# Fitting a nanobody to the helical face of a bacterial acetyltransferase

A binder for this site had to cover greasy side chains while accommodating the charges around them. The target, a bacterial acetyltransferase or a domain of one, presented a mostly helical face where methionines, leucines and alanines lay beside acids and arginines. Covering nonpolar surface is generally favorable, but burying a charge without a partner is costly.

Target sequence: MNDTVLHEQEQLRLAEQVRQACIQAALEGYEMATLSGLCHEGAWEMAVDAMRSLNLQRLLQSGRADQNSSR

Starting nanobody: QVQLQESGGGSVQAGGSLRLSCVASGSTDDIFLMDWYRQAPGKQRELVAGIVVTGRLIYGDFVKGRFTISRDNAKNTVYLQMDSLKPEDTAVYYCAAHLIPVFGAGYSYWGHGTQVTVSS

The predicted pose of the binder on its target:
């Protein structure tokens, strides 16, 4: 029972990290396109591509390292 | 770190063509976007063309089908084919590589630039 709650809390922390990484990637991709002079549609497509290409392996390693470093 | 080396610039008469190359070396696996910019004296740098890691192509509005970007992954090289050149295309052309980290702001590496001069 306690192990199930701990797994759910760990999954929720990871899910929030993924959400934050996606939001940041989208903002960076949109800004990059806007500063380059692309129209709104192009900037939106760039934001989506930034989220699609997000390095999930590095995100998972960073999230796990942060949680494990307090051992 | 990424190093970028441009080549293919030079002088050409209006209506002519040039092909620019940009060779990327170093830690190239994490590049999100490679693109070309140009800057004429006294003007702001402007996007010419780019290719996203996903394969999506982007072009600046002024290009109007005259320029084509392509990529050779085997050689880590991006090409800019410039056709129907006009005197207003005269500028220094820069290759750039852009990365978006998982956390934090994006950052870029820039080549030294190659001069393109189009005579009337």
């Amino acid at each position: 029972m306690n192990d199930t709650v701990l797994h759910e809390q760990e999954q929720l922390r990871l899910a929030e990290q993924v959400r934050q990484a996606c939001i940041q990637a989208a903002l960076e991709g949109y800004e990059m396109a806007t500063l380059s002079g692309l129209c709104h549609e192009g900037a939106w497509e760039m934001a989506v591509d930034a989220m699609r290409s997000l390095n999930l392996q590095r995100l998972l390693q960073s999230g796990r390292a942060d949680q494990n470093s307090s051992r | 770190q990424v190093q970028l080396q441009e080549s293919g610039g030079g002088s050409v008469q209006a209506g002519g063509s040039l092909r620019l190359s940009c060779v990327a070396s170093g830690s190239t696996d994490d590049i999100f976007l490679m693109d070309w910019y140009r800057q004429a004296p006294g003007k702001q740098r402007e996007l010419v063309a780019g290719i996203v890691v996903t394969g999506r192509l982007i072009y600046g509005d002024f290009v109007k089908g005259r320029f084509t970007i392509s990529r050779d992954n085997a050689k880590n090289t991006v090409y800019l084919q410039m056709d129907s050149l006009k005197p207003e295309d005269t500028a220094v052309y820069y290759c750039a590589a852009h990365l978006i980290p998982v956390f934090g702001a994006g950052y870029s590496y820039w080549g030294h630039g190659t001069q393109v001069t189009v005579s009337s």

All complexes were modelled and all binding outcomes predicted from them, with nothing measured. Numbering runs sequentially along each chain rather than following an antibody scheme. Substitutions were always in the binder, and target residues are identified as such.

At the outset, F32 in the binder's CDR1 loop lay against target M32, M46, D49 and A50. In CDR2, T54 and R56 engaged target D49, while CDR3 stretched from target E28 toward L59. This design served as the current lead until a variant improved on it.

## CDR2 and CDR3 around target M46 and E28

Trial 1 introduced I58Y and A105R, and the target was predicted to find the nanobody a tighter partner. In CDR2, I58 had touched only target L38, whereas the larger tyrosine also reached M46. In CDR3, A105 had grazed target E28, but arginine lay against it and formed salt bridges with target E28 and E31. Either change could have helped, and both entered the current lead.

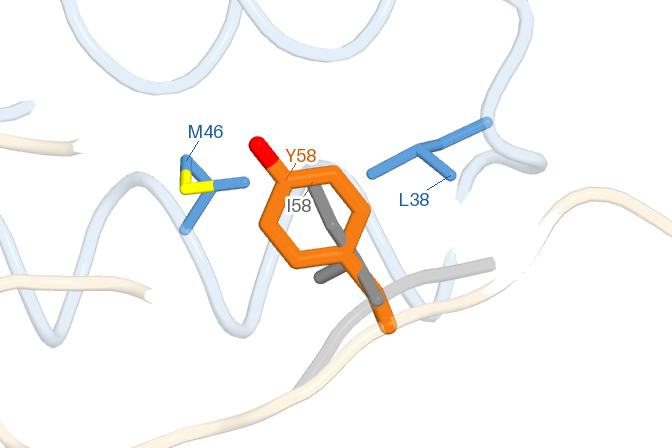
I58Y beside target L38 and M46, with the old side chain gray, the new one orange and target residues blue, as in all close-ups. Only one of the repeated predictions is pictured each time, with dashes for its possible hydrogen bonds; a bond that most other predictions lack is treated as absent in the text.

Trial 2 tried G106F in CDR3, and modelled binding dropped. The ring kept glycine's backbone hydrogen bond to target E28 and added packing on target E28, G29, M32 and A50. However, binder I100 lost target E28 and M32, and R105 lost its bridge to target E31. The ring seemed to win contacts at its neighbors' expense.

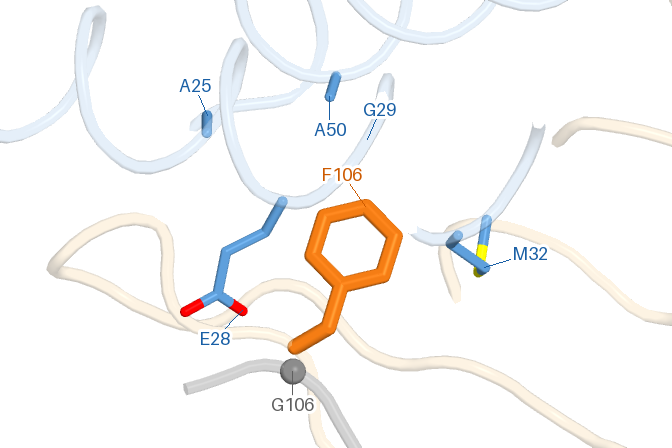
G106F among target A25, E28, G29, M32 and A50.

With I100D, G106H and Y107I in trial 3, predicted affinity stayed about where it was. Position 100 gave up target E28 and M32, position 106 lost its hydrogen bond, and position 107 lost a faint touch on target M32. The pose shifted, bringing binder L33 onto target M32 and moving V102 toward target A25 and L54, which may have compensated. The current lead stood.

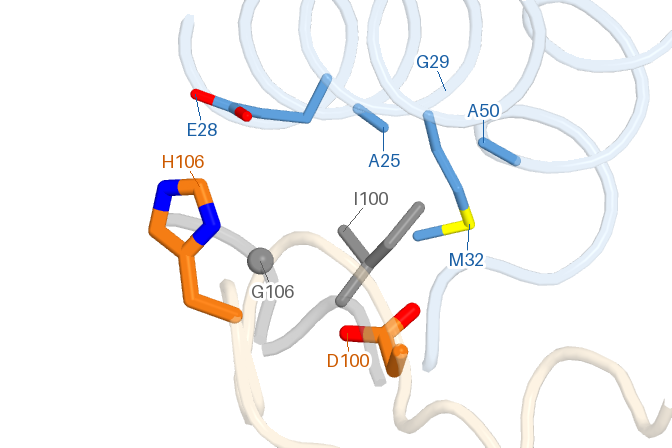
I100D and G106H near target A25, E28, G29, M32 and A50.

## The methionine patch and its polar rim

Trial 4 combined V53R, R56L and V102I, which the model suggested greatly hindered recognition. No reliable pose emerged, so only the old contacts offered clues. R56 had formed salt bridges with target E45 and D49, which leucine could not do. V53 had brushed target S53, and V102 had rested on target R58 and L59. Lost charge pairing was a plausible cause, though it was not isolated.

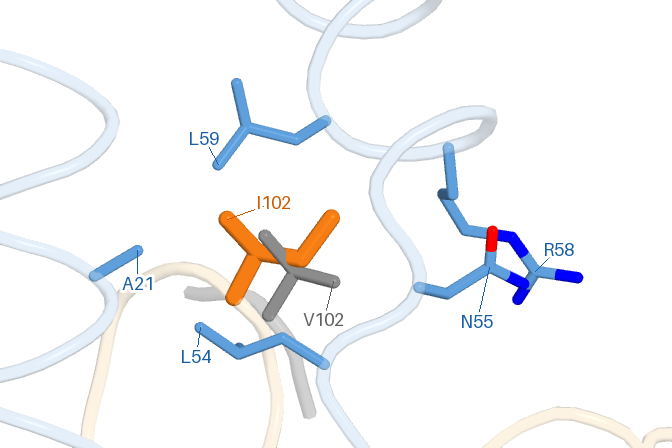
V102I near target A21, L54, N55, R58 and L59.

When trial 5 brought in F32I and Y58H, the target was predicted to find a far looser partner. Both substitutions shrank aromatic side chains that had covered target M46, F32 from CDR1 and Y58 from CDR2. The patch may have been left poorly covered, but the complex could not be placed with confidence.

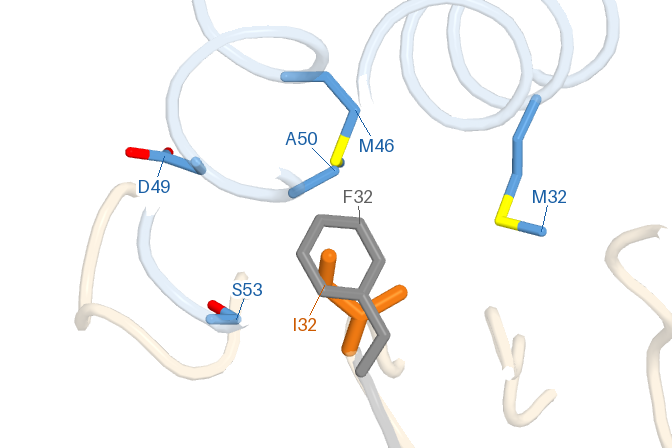
F32I beside target M32, M46, D49, A50 and S53.

Trial 6 tested H98W at the base of CDR3, and computed binding fell. Histidine and tryptophan both packed on target M32, so the contacts did not explain the loss.

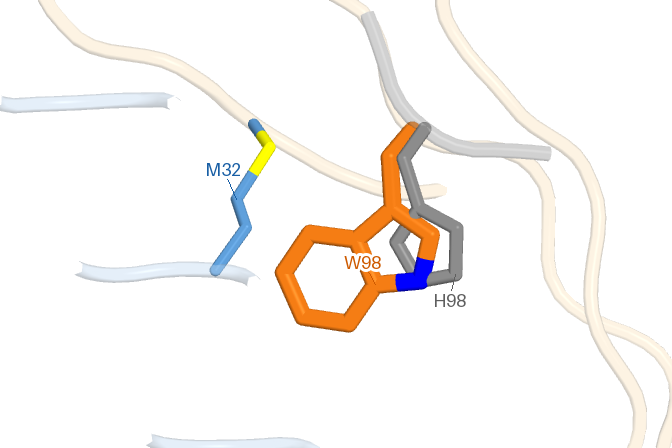
H98W next to target M32.

With T54S, F103Y and R105G in trial 7, predicted affinity fell steeply and the pose became uncertain. T54 had both packed against and hydrogen-bonded to target D49, F103 had touched target S62, and R105 had paired with target E28 and E31. Serine removed a methyl group, tyrosine added a hydroxyl and glycine erased a charge, but their effects could not be separated.

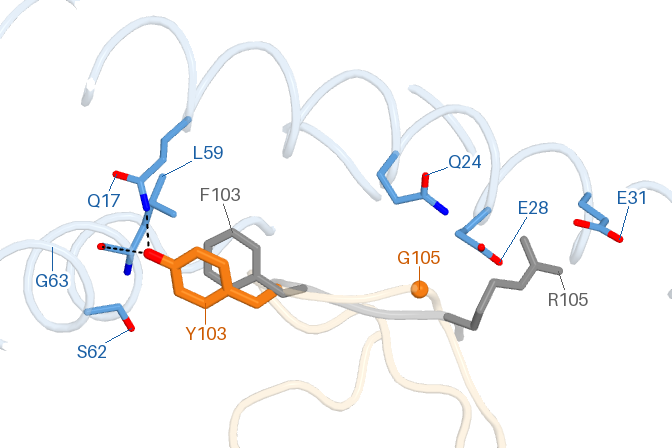
F103Y and R105G with target Q17, Q24, E28, E31, L59, S62 and G63.

Trial 8 made T54H, G106L and Y107R, and the model indicated weaker recognition. H54 traded threonine's hydrogen bond with target D49 for packing on target R52, while R107 found no stable partner. L106 settled on target E28 and M32 in place of a backbone hydrogen bond, and binder I100 lost both residues. This echoed the apparent competition in trial 2.

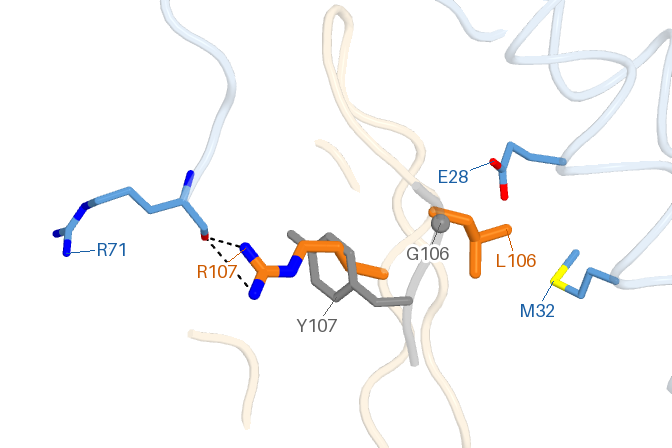
G106L and Y107R with target E28, M32 and R71.

Given R56H alone in trial 9, the nanobody was predicted to be a looser partner. Histidine hydrogen-bonded to target D49 and packed against it, but arginine's salt bridges to target E45 and D49 were gone. Those bridges had apparently outweighed any repulsion from nearby target R52.

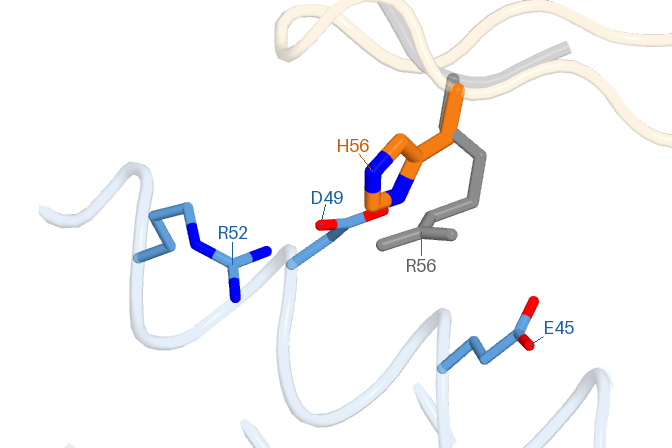
R56H beside target E45, D49 and R52.

Trial 10 tried L33F in CDR1, and binding rose in the model. Leucine had packed on target M46, whereas phenylalanine spanned both M32 and M46. Flexible methionine side chains fit well against aromatic faces, which probably explained the gain. Binder V102 also picked up target L54, and L33F joined the current lead.

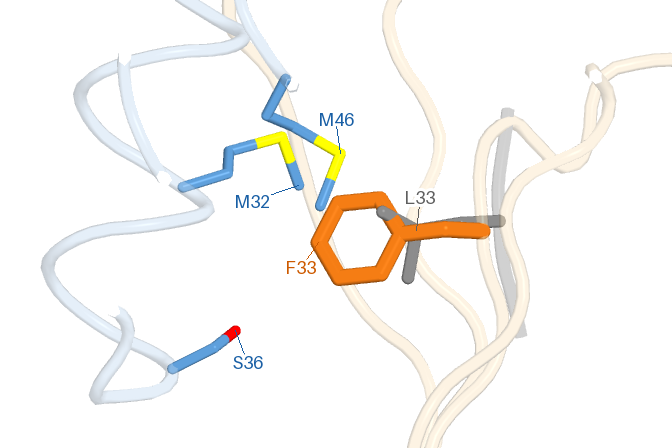
L33F beside target M32, S36 and M46.

## CDR3 and CDR1 along the target helices

With H98W and G106F together in trial 11, predicted affinity fell sharply. Each had been unfavorable alone, and the pair gave no trustworthy pose. H98 had touched target M32 and G106 had bonded to target E28, so two large rings may have overcrowded that area.

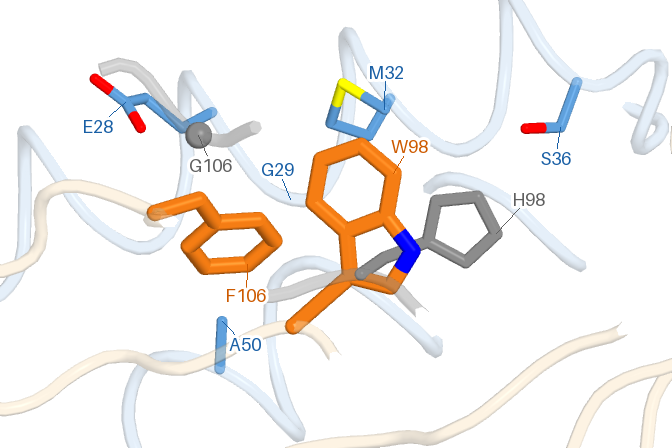
G106F and H98W near target E28, G29, M32, S36 and A50.

Trial 12 combined L99N, I100T and V102L, and modelled recognition suffered badly. Position 99 still only skimmed target M32, while threonine reduced I100's packing on target E28 and M32 to a graze. L102 kept target R58 but lost valine's contacts with L54 and L59. CDR3 had thus shed nonpolar packing in two places without replacing it.

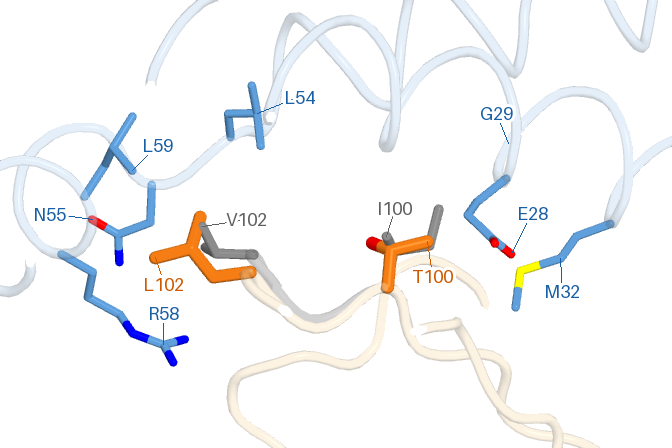
V102L and I100T with target E28, G29, M32, L54, N55, R58 and L59.

When G104S was introduced in trial 13, the predicted partnership loosened. Glycine had barely reached target Q24 and E28, and serine made no lasting contact. Yet the neighbors rearranged: I100 left target E28 and M32, P101 gained target E28, and V102 swapped target R58 for Q24 and A25. Glycine, which permits unusual backbone angles, may have mattered for loop shape.

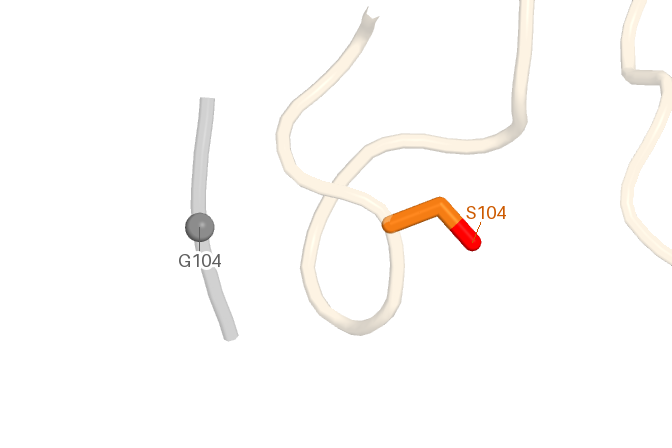
G104S, with the old binder laid onto the new pose and no target residue close enough to draw.

Trial 14 tested F32P, R105M and S108D, and computed binding dropped heavily, leaving no dependable pose. Proline removed the ring that had covered target M46, D49 and A50. Methionine removed a positive charge beside target E28, and aspartate added a negative one where serine had brushed target M32. Any of these could have contributed.

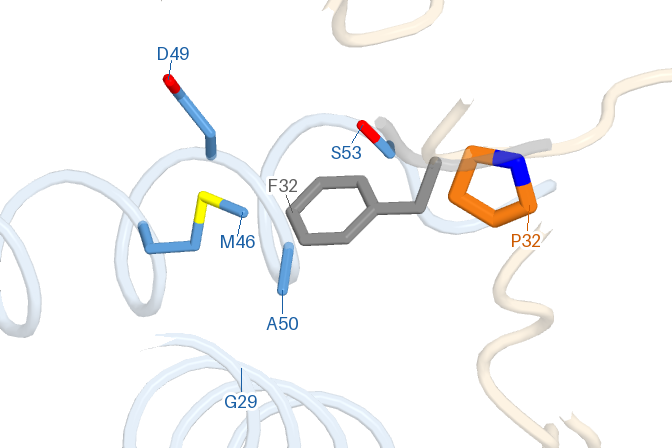
F32P near target G29, M46, D49, A50 and S53.

With Y58F, I100T and V102I in trial 15, predicted affinity rose. F58 kept tyrosine's contacts with target L38 and M46, suggesting that the hydroxyl was dispensable. T100 let go of target E28 and M32, while P101 gained target A25 and E28. I102 moved from target L54, R58 and L59 to A21 and Q24. Binder F32 regained target M32, although H98 lost it and G106 lost its hydrogen bond.

All three substitutions entered the current lead, with none individually credited. I100T and V102I had each appeared in much poorer variants, so a substitution could not be judged by its companions' combined result.

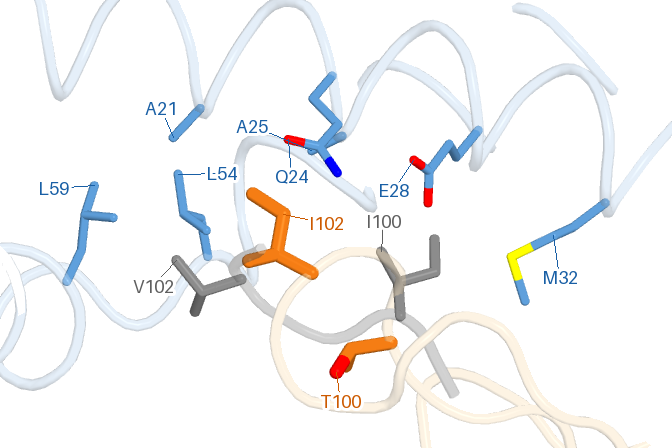
V102I and I100T with target A21, Q24, A25, E28, M32, L54 and L59.

Trial 16 paired F103N with G106F, which the model suggested strongly hindered recognition. F103 had by then been lying on target N55, R58 and L59, and the small, polar asparagine held none of them. F106 pressed onto target E28 and M32, where glycine had only grazed M32. The pose shifted, and binder F32 and P101 both lost target M32.

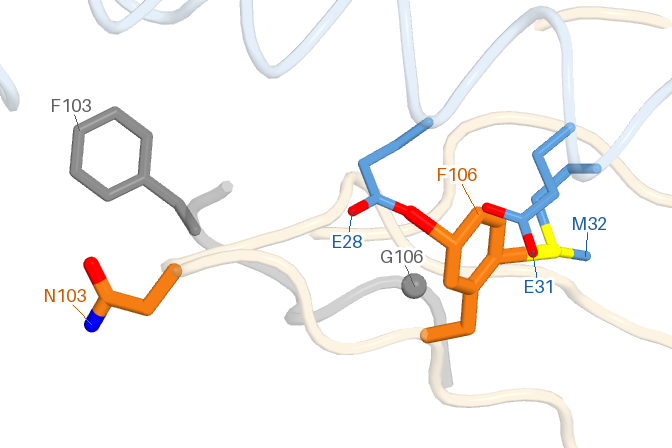
F103N and G106F with target E28, E31 and M32, the old binder laid onto the new pose.

With F33M and V53H engineered in for trial 17, the target was predicted to find a much looser partner. Methionine replaced the ring spanning target M32 and M46, and histidine added bulk where valine had just reached target S53. Without a credible pose, neither could be singled out.

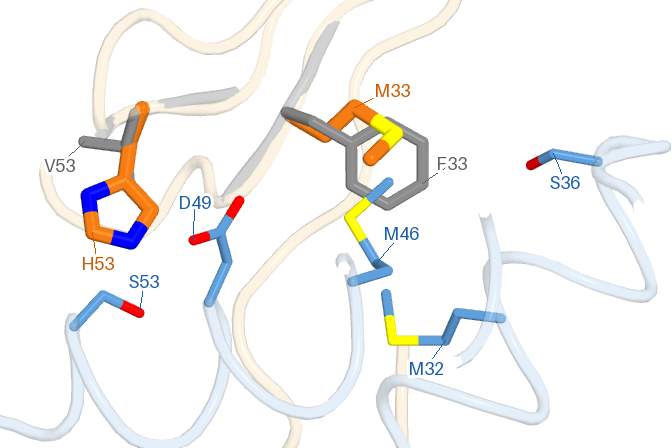
F33M and V53H with target M32, S36, M46, D49 and S53, the variant laid onto the earlier design's pose.

## What this surface asks of a binder

The best design came from trial 15 and carried L33F, I58F, I100T, V102I and A105R relative to the start. It was predicted to bind far better than the starting nanobody, with a confidently modelled interface.

Final nanobody: QVQLQESGGGSVQAGGSLRLSCVASGSTDDIFFMDWYRQAPGKQRELVAGIVVTGRLFYGDFVKGRFTISRDNAKNTVYLQMDSLKPEDTAVYYCAAHLTPIFGRGYSYWGHGTQVTVSS

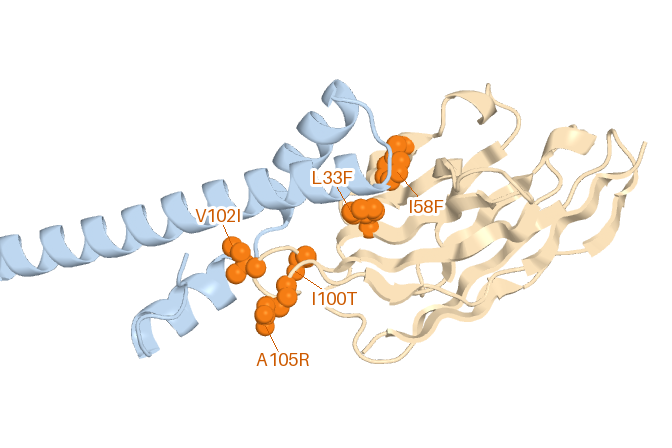
The final complex, with the target pale blue, the binder pale orange and side chains that differ from the start as orange spheres.

The predictions favored aromatic side chains at binder positions 32, 33 and 58, covering target M32, M46 and L38, with the clearest evidence at 33. Around this core they favored polar partners, notably R56 for target E45 and D49, alongside T54 hydrogen-bonding to D49. Binder D30 paired with target R58 and framework Y37 bonded to target S36, though neither was varied.

In CDR3, the favored arrangement was nonpolar: P101 on target A25, E28, M32 and A50, I102 on target A21 and Q24, and F103 on target N55, R58 and L59. R105 was retained, but its early salt bridges did not persist.

The predictions argued against tryptophan at 98, serine at 104, large hydrophobic side chains at 106 and removing the charge at 56. Added bulk was favored where it extended coverage of the methionines, and disfavored where it displaced neighbors already in contact.